# Shaping a minibinder for the helical surface of BetI

The site on BetI, an HTH-type transcriptional regulator, poses a mixed chemical problem. Its helices present alanines, glycines and larger aliphatic side chains among arginines and acidic residues, so a binder must cover nonpolar surface while dealing with charges of both signs.

Target sequence: MAKVDSGQRRREVAEAVWRVVRRGGLEQASVRNVAEEAGLSMGSLRHYFATQADLLSFTMRAVIERVGQRIAALPDEPDPRRRAERVLAELLPLDAERAAENEVWLAFTARAQVDAGLRAVRDEGYAALRAGCRALVEGLAGVADVETETDRLHALLDGLAVHMAVRPDLATADRARAVIARHLDDLEA

Starting binder, 65 residues: MTKEEKAEEAAKEYFDAGMTVKEAYEEFKKRFPDADDEDYRLFRAALFYFLFKDPDYVARKRRER

Predicted complex (target, then binder):
Amino acid sequence: MAKVDSGQRRREVAEAVWRVVRRGGLEQASVRNVAEEAGLSMGSLRHYFATQADLLSFTMRAVIERVGQRIAALPDEPDPRRRAERVLAELLPLDAERAAENEVWLAFTARAQVDAGLRAVRDEGYAALRAGCRALVEGLAGVADVETETDRLHALLDGLAVHMAVRPDLATADRARAVIARHLDDLEA
Amino acid sequence: MTKEEKAEEAAKEYFDAGMTVKEAYEEFKKRFPDADDEDYRLFRAALFYFLFKDPDYVARKRRER
């Protein structure tokens, strides 16, 4: 049997993890379930991921990379307001894939509160999103207090993400888009 | 050079080169094999700053020269 390079095997595991998470949530991403999904023995998978915490951290980093990749692939948009709308839409659970990413983020964040081994990766996600929000705020005309408006936008996104996960019947995609639009109107005023 | 300056300089270089997030992360790992968790946090934040700001930033700056 030809040797699979570690990068290819890592991608195959990432895809298996994603299928498990999409089907049953982050809680189902055990070493055993992922090994079964990937067609690997548990011993083989533990060669790459010694603990469930390692596997969860890998999953969260993959989510961060997926979000970044989608933003990098967005069409050129010279209007800063319209670009902000497009970028922010990639961060909200507006379709099934983005909803699954949001579920991973929320579950991981909660678990990182009690598992110090997960905190570094949670902090990576937090810092990345905050830096992104700062870039968007800086791109809008007339914003006087960039640091405060960065924190406001960041908090709004987190709040919308929670609401859409907890009460999707009330916090619909249309409502989330309206809230974002109102916020951007206020920033440009 | 501070950790923050190192991360920002690397992120800018990889963003200017048009790397994907995955490619940039892999290149940072190769260039800085001793990077710790704080280095990666700062690097990813810097990279996302540029990604959110403007994916065509490099092309416009080159045209201005």

Every structure and binding outcome here comes from prediction, and none has been measured. Each mutant is built on the best design so far and compared with it.

## 1. K22E

Following K22E, the complex is predicted to be far more stable. Lys22, on the binder's second helix, sits near the like charge of target Arg11, whereas glutamate forms a salt bridge with it. Binder Glu26 also gains a bridge to target Arg10. Relief of repulsion probably contributes, and K22E is carried forward.

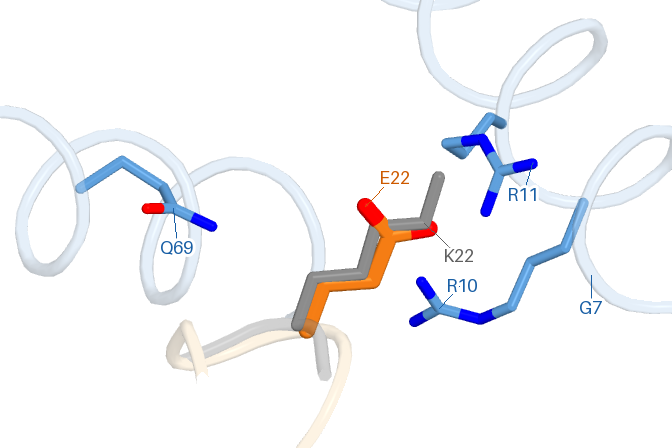
K22E near target Arg10 and Arg11, with the old side chain gray, the new one orange and target residues blue. Each close-up shows one of several predicted models, with close polar atoms joined by dashes; the discussion ignores those that don't recur across predictions.

## 2. F48V

The computed binding verdict on F48V is much worse. Phe48, on the binder's third helix, spans target Ile64, Gly68 and Ala128, but valine reaches only Ala128. Glycine and alanine leave room on a helix surface that a large ring seems suited to fill. Phe48 stays.

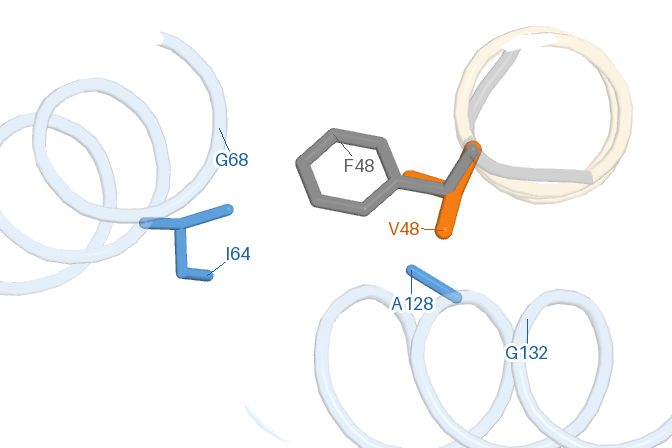
F48V with target Ile64, Gly68 and Ala128.

## 3. D56G

The D56G variant shows improved predicted binding. Asp56, on the binder's fourth helix, presses against another carboxylate, target Asp76. Glycine removes that charge and only grazes the target loop, while binder Arg60 gains a salt bridge to Asp76. Attraction apparently replaces repulsion, and D56G is kept.

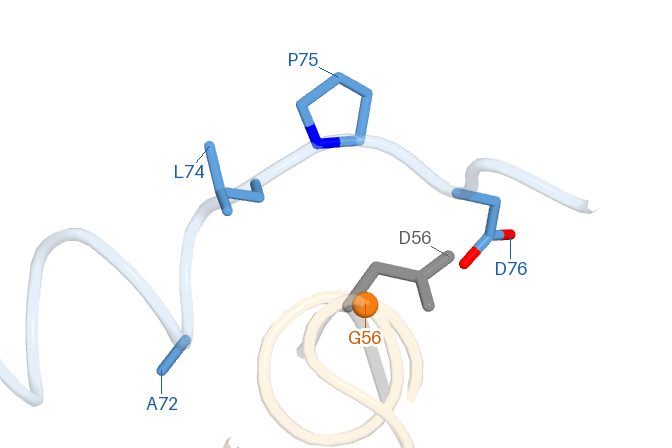
D56G beside target Leu74, Pro75 and Asp76.

## 4. R41A

The R41A form is modelled to grip the target less tightly. Binder Arg41 lies along target Asp123, Glu124 and Ala127, while alanine touches only Glu124. A long, positive side chain plausibly suits this acidic patch, and arginine remains.

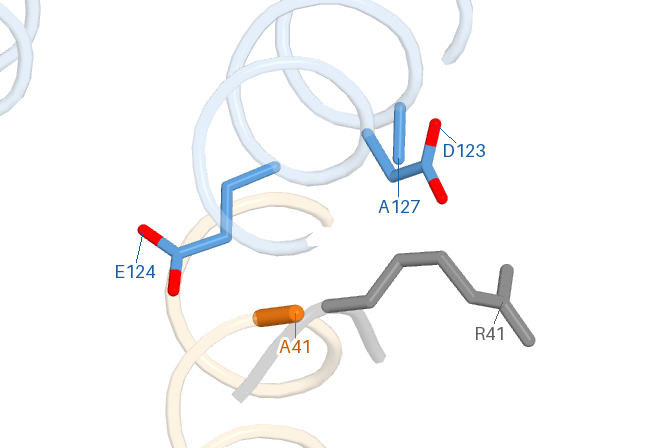
R41A with target Asp123, Glu124 and Ala127.

## 5. A45L

The binder with A45L is expected to bind far less avidly than the best design so far. Binder Ala45 rests on target Ala127. Leucine adds target Ala128, but binder Val21 and Asp37 lose their contacts. The branched side chain may wedge the helices out of position, and it is dropped.

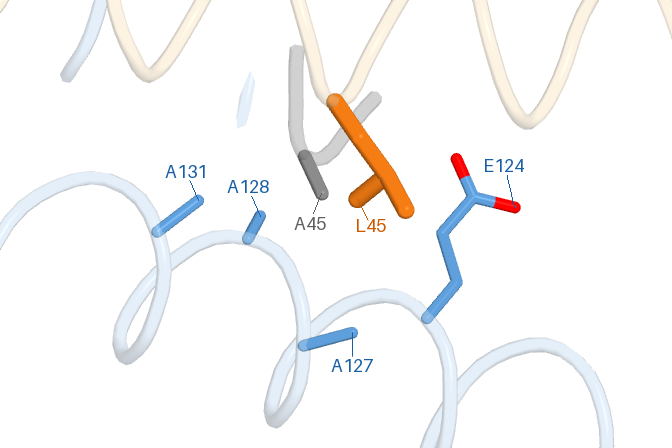
A45L facing target Ala127 and Ala128.

## 6. R41A+P55Y

With R41A+P55Y, the modelled complex is far less stable. Binder Ala41 again gives up target Asp123 and Ala127. In the binder's loop, Tyr55 keeps proline's contacts with target Ile71, Leu74, Arg83 and Val87 and adds Glu77. The loss exceeds that from R41A alone, suggesting that tyrosine has its own cost. Neither is kept.

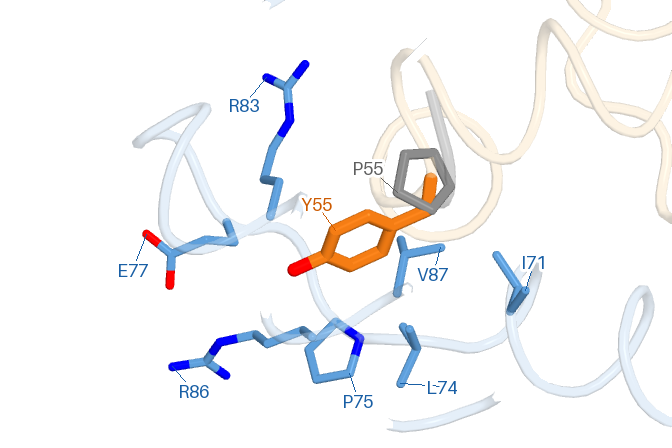
P55Y among target Ile71, Leu74, Glu77, Arg83 and Val87.

## 7. A59L

For A59L, the prediction is weaker binding. Binder Ala59 shares a backbone-to-backbone hydrogen bond with target Ala72; leucine loses it and leans on Ala73 instead. The extra bulk probably displaces the backbone, so alanine stays.

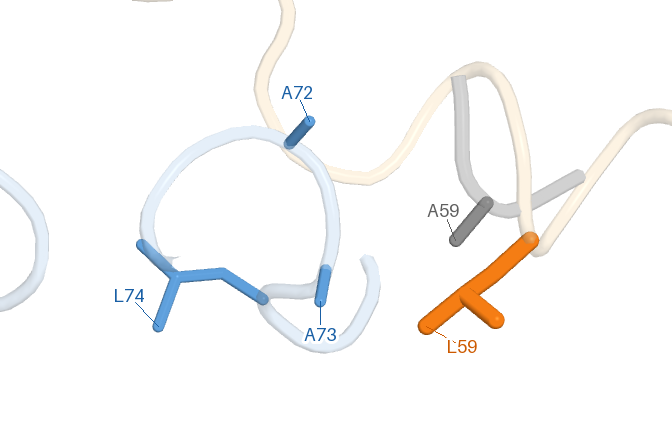
A59L beside target Ala72 and Ala73.

## 8. V21A

The V21A variant shows essentially unchanged computed binding. Binder Val21 touches target Glu65 and Gly68, and alanine retains only Glu65. The Gly68 contact appears to be worth little, but with no gain, valine remains.

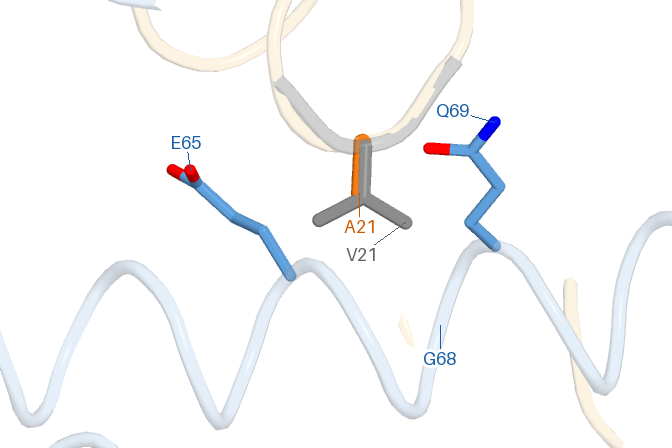
V21A with target Glu65 and Gly68.

## 9. G56H

The G56H form is predicted to hold the target less tightly. Where glycine hardly makes contact, histidine hydrogen-bonds to the backbone of target Leu74 and Asp76 and rests against Pro75. However, binder Pro55 loses target Leu74 and Val87, and binder Val58 loses target Ala72. That packing may outweigh the new polar bonds. Gly56 stays.

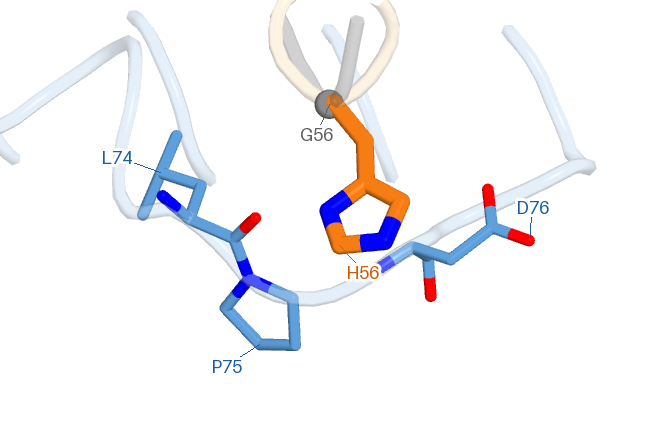
G56H at target Leu74, Pro75 and Asp76.

## 10. E26L+R44M

The binder with E26L+R44M is expected to bind more avidly than the best design so far. Leu26 still touches target Arg10, though without glutamate's salt bridge. Met44 gives up arginine's contact with target Ile64 and trades a bridge to target Glu124 for simple packing, while removing a positive charge near target Arg61. Less repulsion could explain the gain, but neither substitution is tested alone. Both are carried forward.

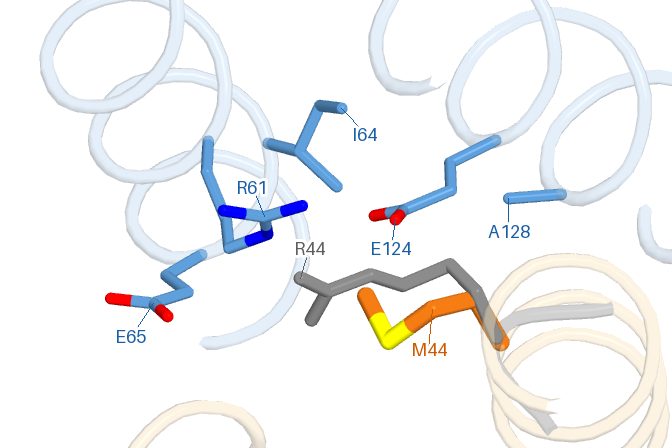
R44M among target Arg61, Ile64 and Glu124.

## 11. Y25F+K53Y

Following Y25F+K53Y, the computed complex is less stable. Lacking the hydroxyl, binder Phe25 loses a hydrogen bond to target Arg61 and contact with Arg10. Binder Tyr53 settles on target Ala135, which lysine only brushes, while binder Leu51 leaves target Gly68 and Ile71. Either substitution could be responsible, and both are dropped.

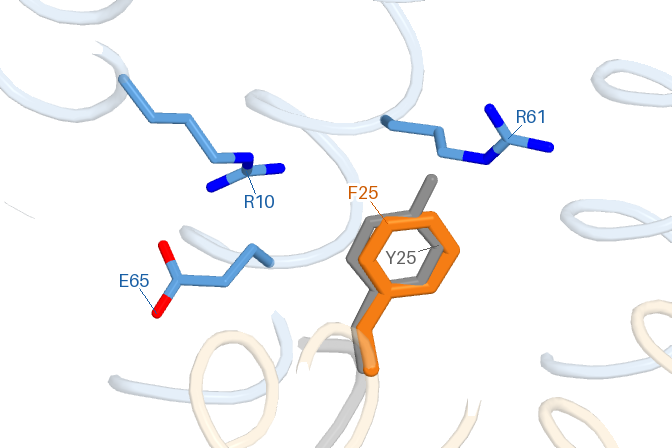
Y25F with target Arg10 and Arg61.

## 12. Y25F+Y49L

The modelled verdict on Y25F+Y49L is that binding worsens. Binder Phe25 again lacks the bond to target Arg61. Binder Leu49 keeps target Ala131 and Ala135 but loses Arg134 and the hydrogen bond to Glu138. Tyrosine's pairing of a ring with a polar tip seems to suit these mixed surfaces, although the two effects cannot be separated. Both tyrosines stay.

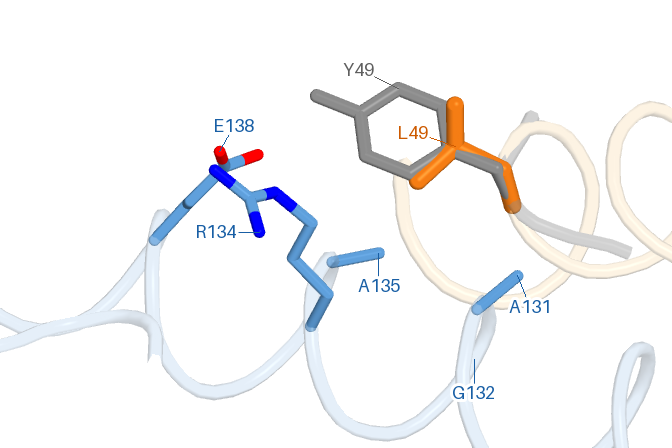
Y49L along target Ala131, Arg134, Ala135 and Glu138.

## 13. A45M

The A45M variant shows about the same predicted binding. Methionine keeps alanine's contact with target Ala127 and adds Ala131. Being flexible and unbranched, it may fit where leucine does not, though neighbouring binder position 44 has also changed since that mutant. Ala45 is retained.

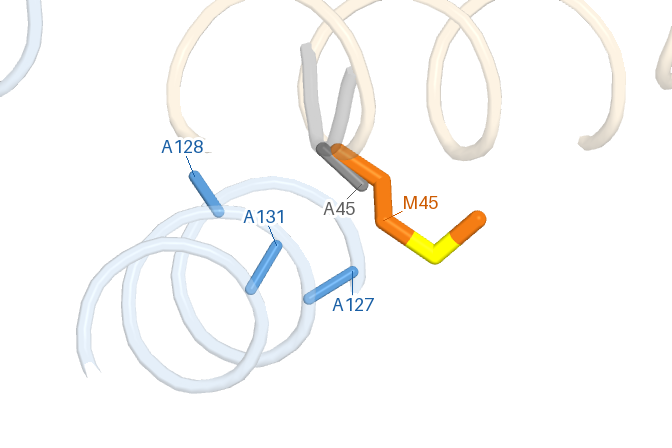
A45M facing target Ala127, Ala128 and Ala131.

## 14. K53F

The K53F form is computed to grip less tightly. Binder Lys53 skims target Arg83 and Ala135, whereas phenylalanine sits against Ala135. The contacts do not explain the decline, and lysine stays.

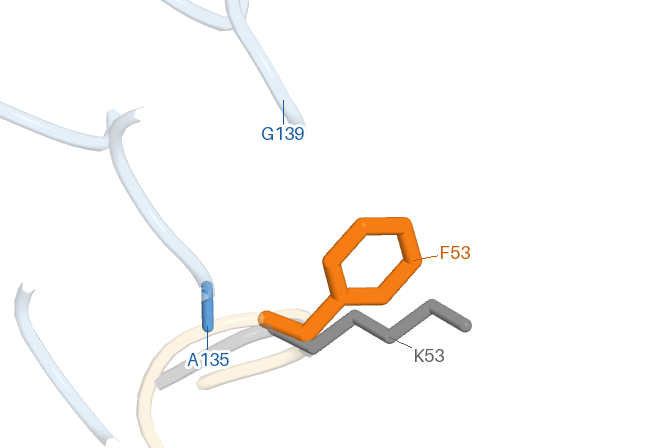
K53F near target Ala135 and Gly139.

## 15. E22D

The binder with E22D is expected to bind about as avidly as the best design so far. Binder Glu22 now bridges to target Arg10 and lies near the like charge of Glu65. The shorter aspartate still touches Glu65 but loses both charge interactions, which may cancel. Avoiding a positive charge here may matter more than any particular bridge. Glu22 remains.

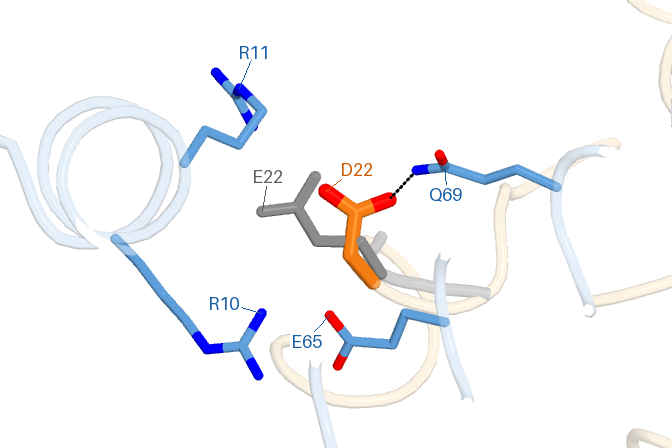
E22D with target Arg10, Arg11 and Glu65.

## 16. Y40F

After Y40F, the predicted complex is about equally stable. Binder Tyr40 rests on target Glu124, which phenylalanine scarcely reaches. This hydroxyl forms no hydrogen bond to the target and seems dispensable, but its removal is not carried forward.

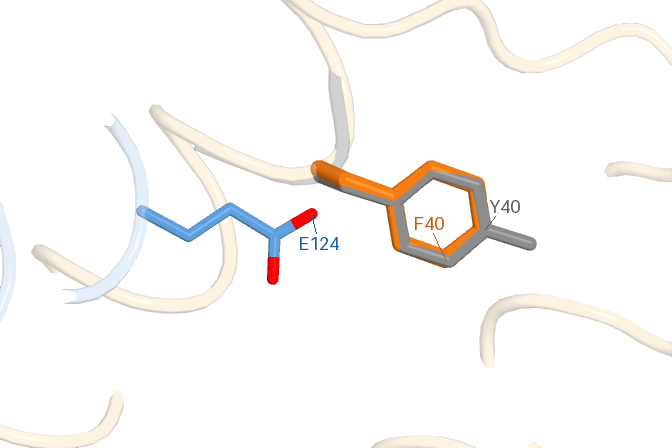
Y40F beside target Glu124.

## 17. F52W+R60L

The computed verdict on F52W+R60L is poorer binding. Binder Phe52 nestles among target Ile71, Val87, Leu91, Leu129, Gly132 and Leu136; tryptophan keeps these and adds Cys133. Binder Leu60 loses arginine's salt bridge to target Asp76 and finds no lasting partner. The lost bridge, a crowded pocket or both could be the cause. Neither substitution is kept.

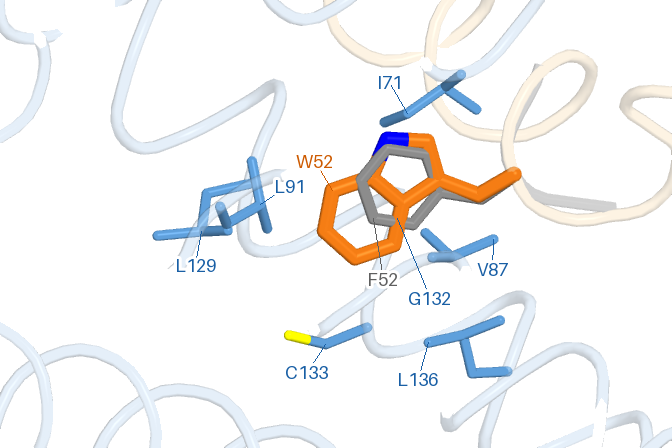
F52W among target Ile71, Val87, Leu91, Cys133 and Leu136.

## 18. P55Y

The P55Y variant shows reduced predicted binding. Tyrosine touches the same target residues as proline, namely Ile71, Leu74, Arg83 and Val87, so the contacts offer no explanation. Proline's rigid ring may help hold the binder's loop in shape, and it stays.

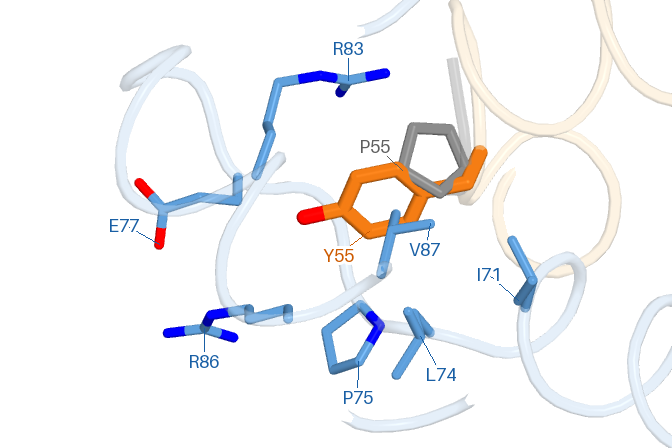
P55Y with target Ile71, Leu74, Arg83 and Val87.

## What the predictions favor against BetI

The best design overall carries K22E+E26L+R44M+D56G. It is predicted to bind far better than the start, and its interface is modelled with confidence.

Final sequence: MTKEEKAEEAAKEYFDAGMTVEEAYLEFKKRFPDADDEDYRLFMAALFYFLFKDPGYVARKRRER

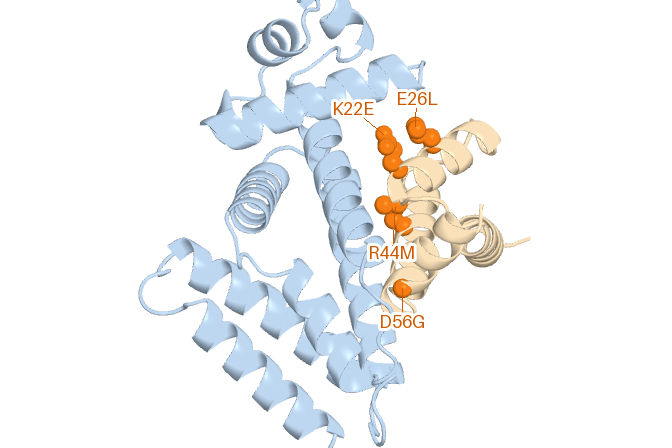
The final complex, with the target pale blue, the binder pale orange and side chains that differ from the start as orange spheres.

The predictions favor a nonpolar core in which binder Phe48 covers target Ile64, Gly68 and Ala128, binder Phe52 occupies the aliphatic pocket, and binder Leu51 and Pro55 pack alongside. Around it, they favor keeping binder Arg41 on the acidic patch. Binder Tyr25, Tyr49 and Arg60 supply polar bonds to target Arg61, Glu138 and Asp76 respectively, although their support comes only from paired substitutions.

At the binder's edges, the preferred side chains avoid like charges: either acidic residue at 22, glycine at 56, and methionine at 44 together with leucine at 26. Binder positions 21 and 40 tolerate trimming. The predictions discourage shrinking 41 or 48, leucine at 45 or 59, histidine at 56, and aromatic rings at 53 or 55, even where the larger side chain touches more of the target.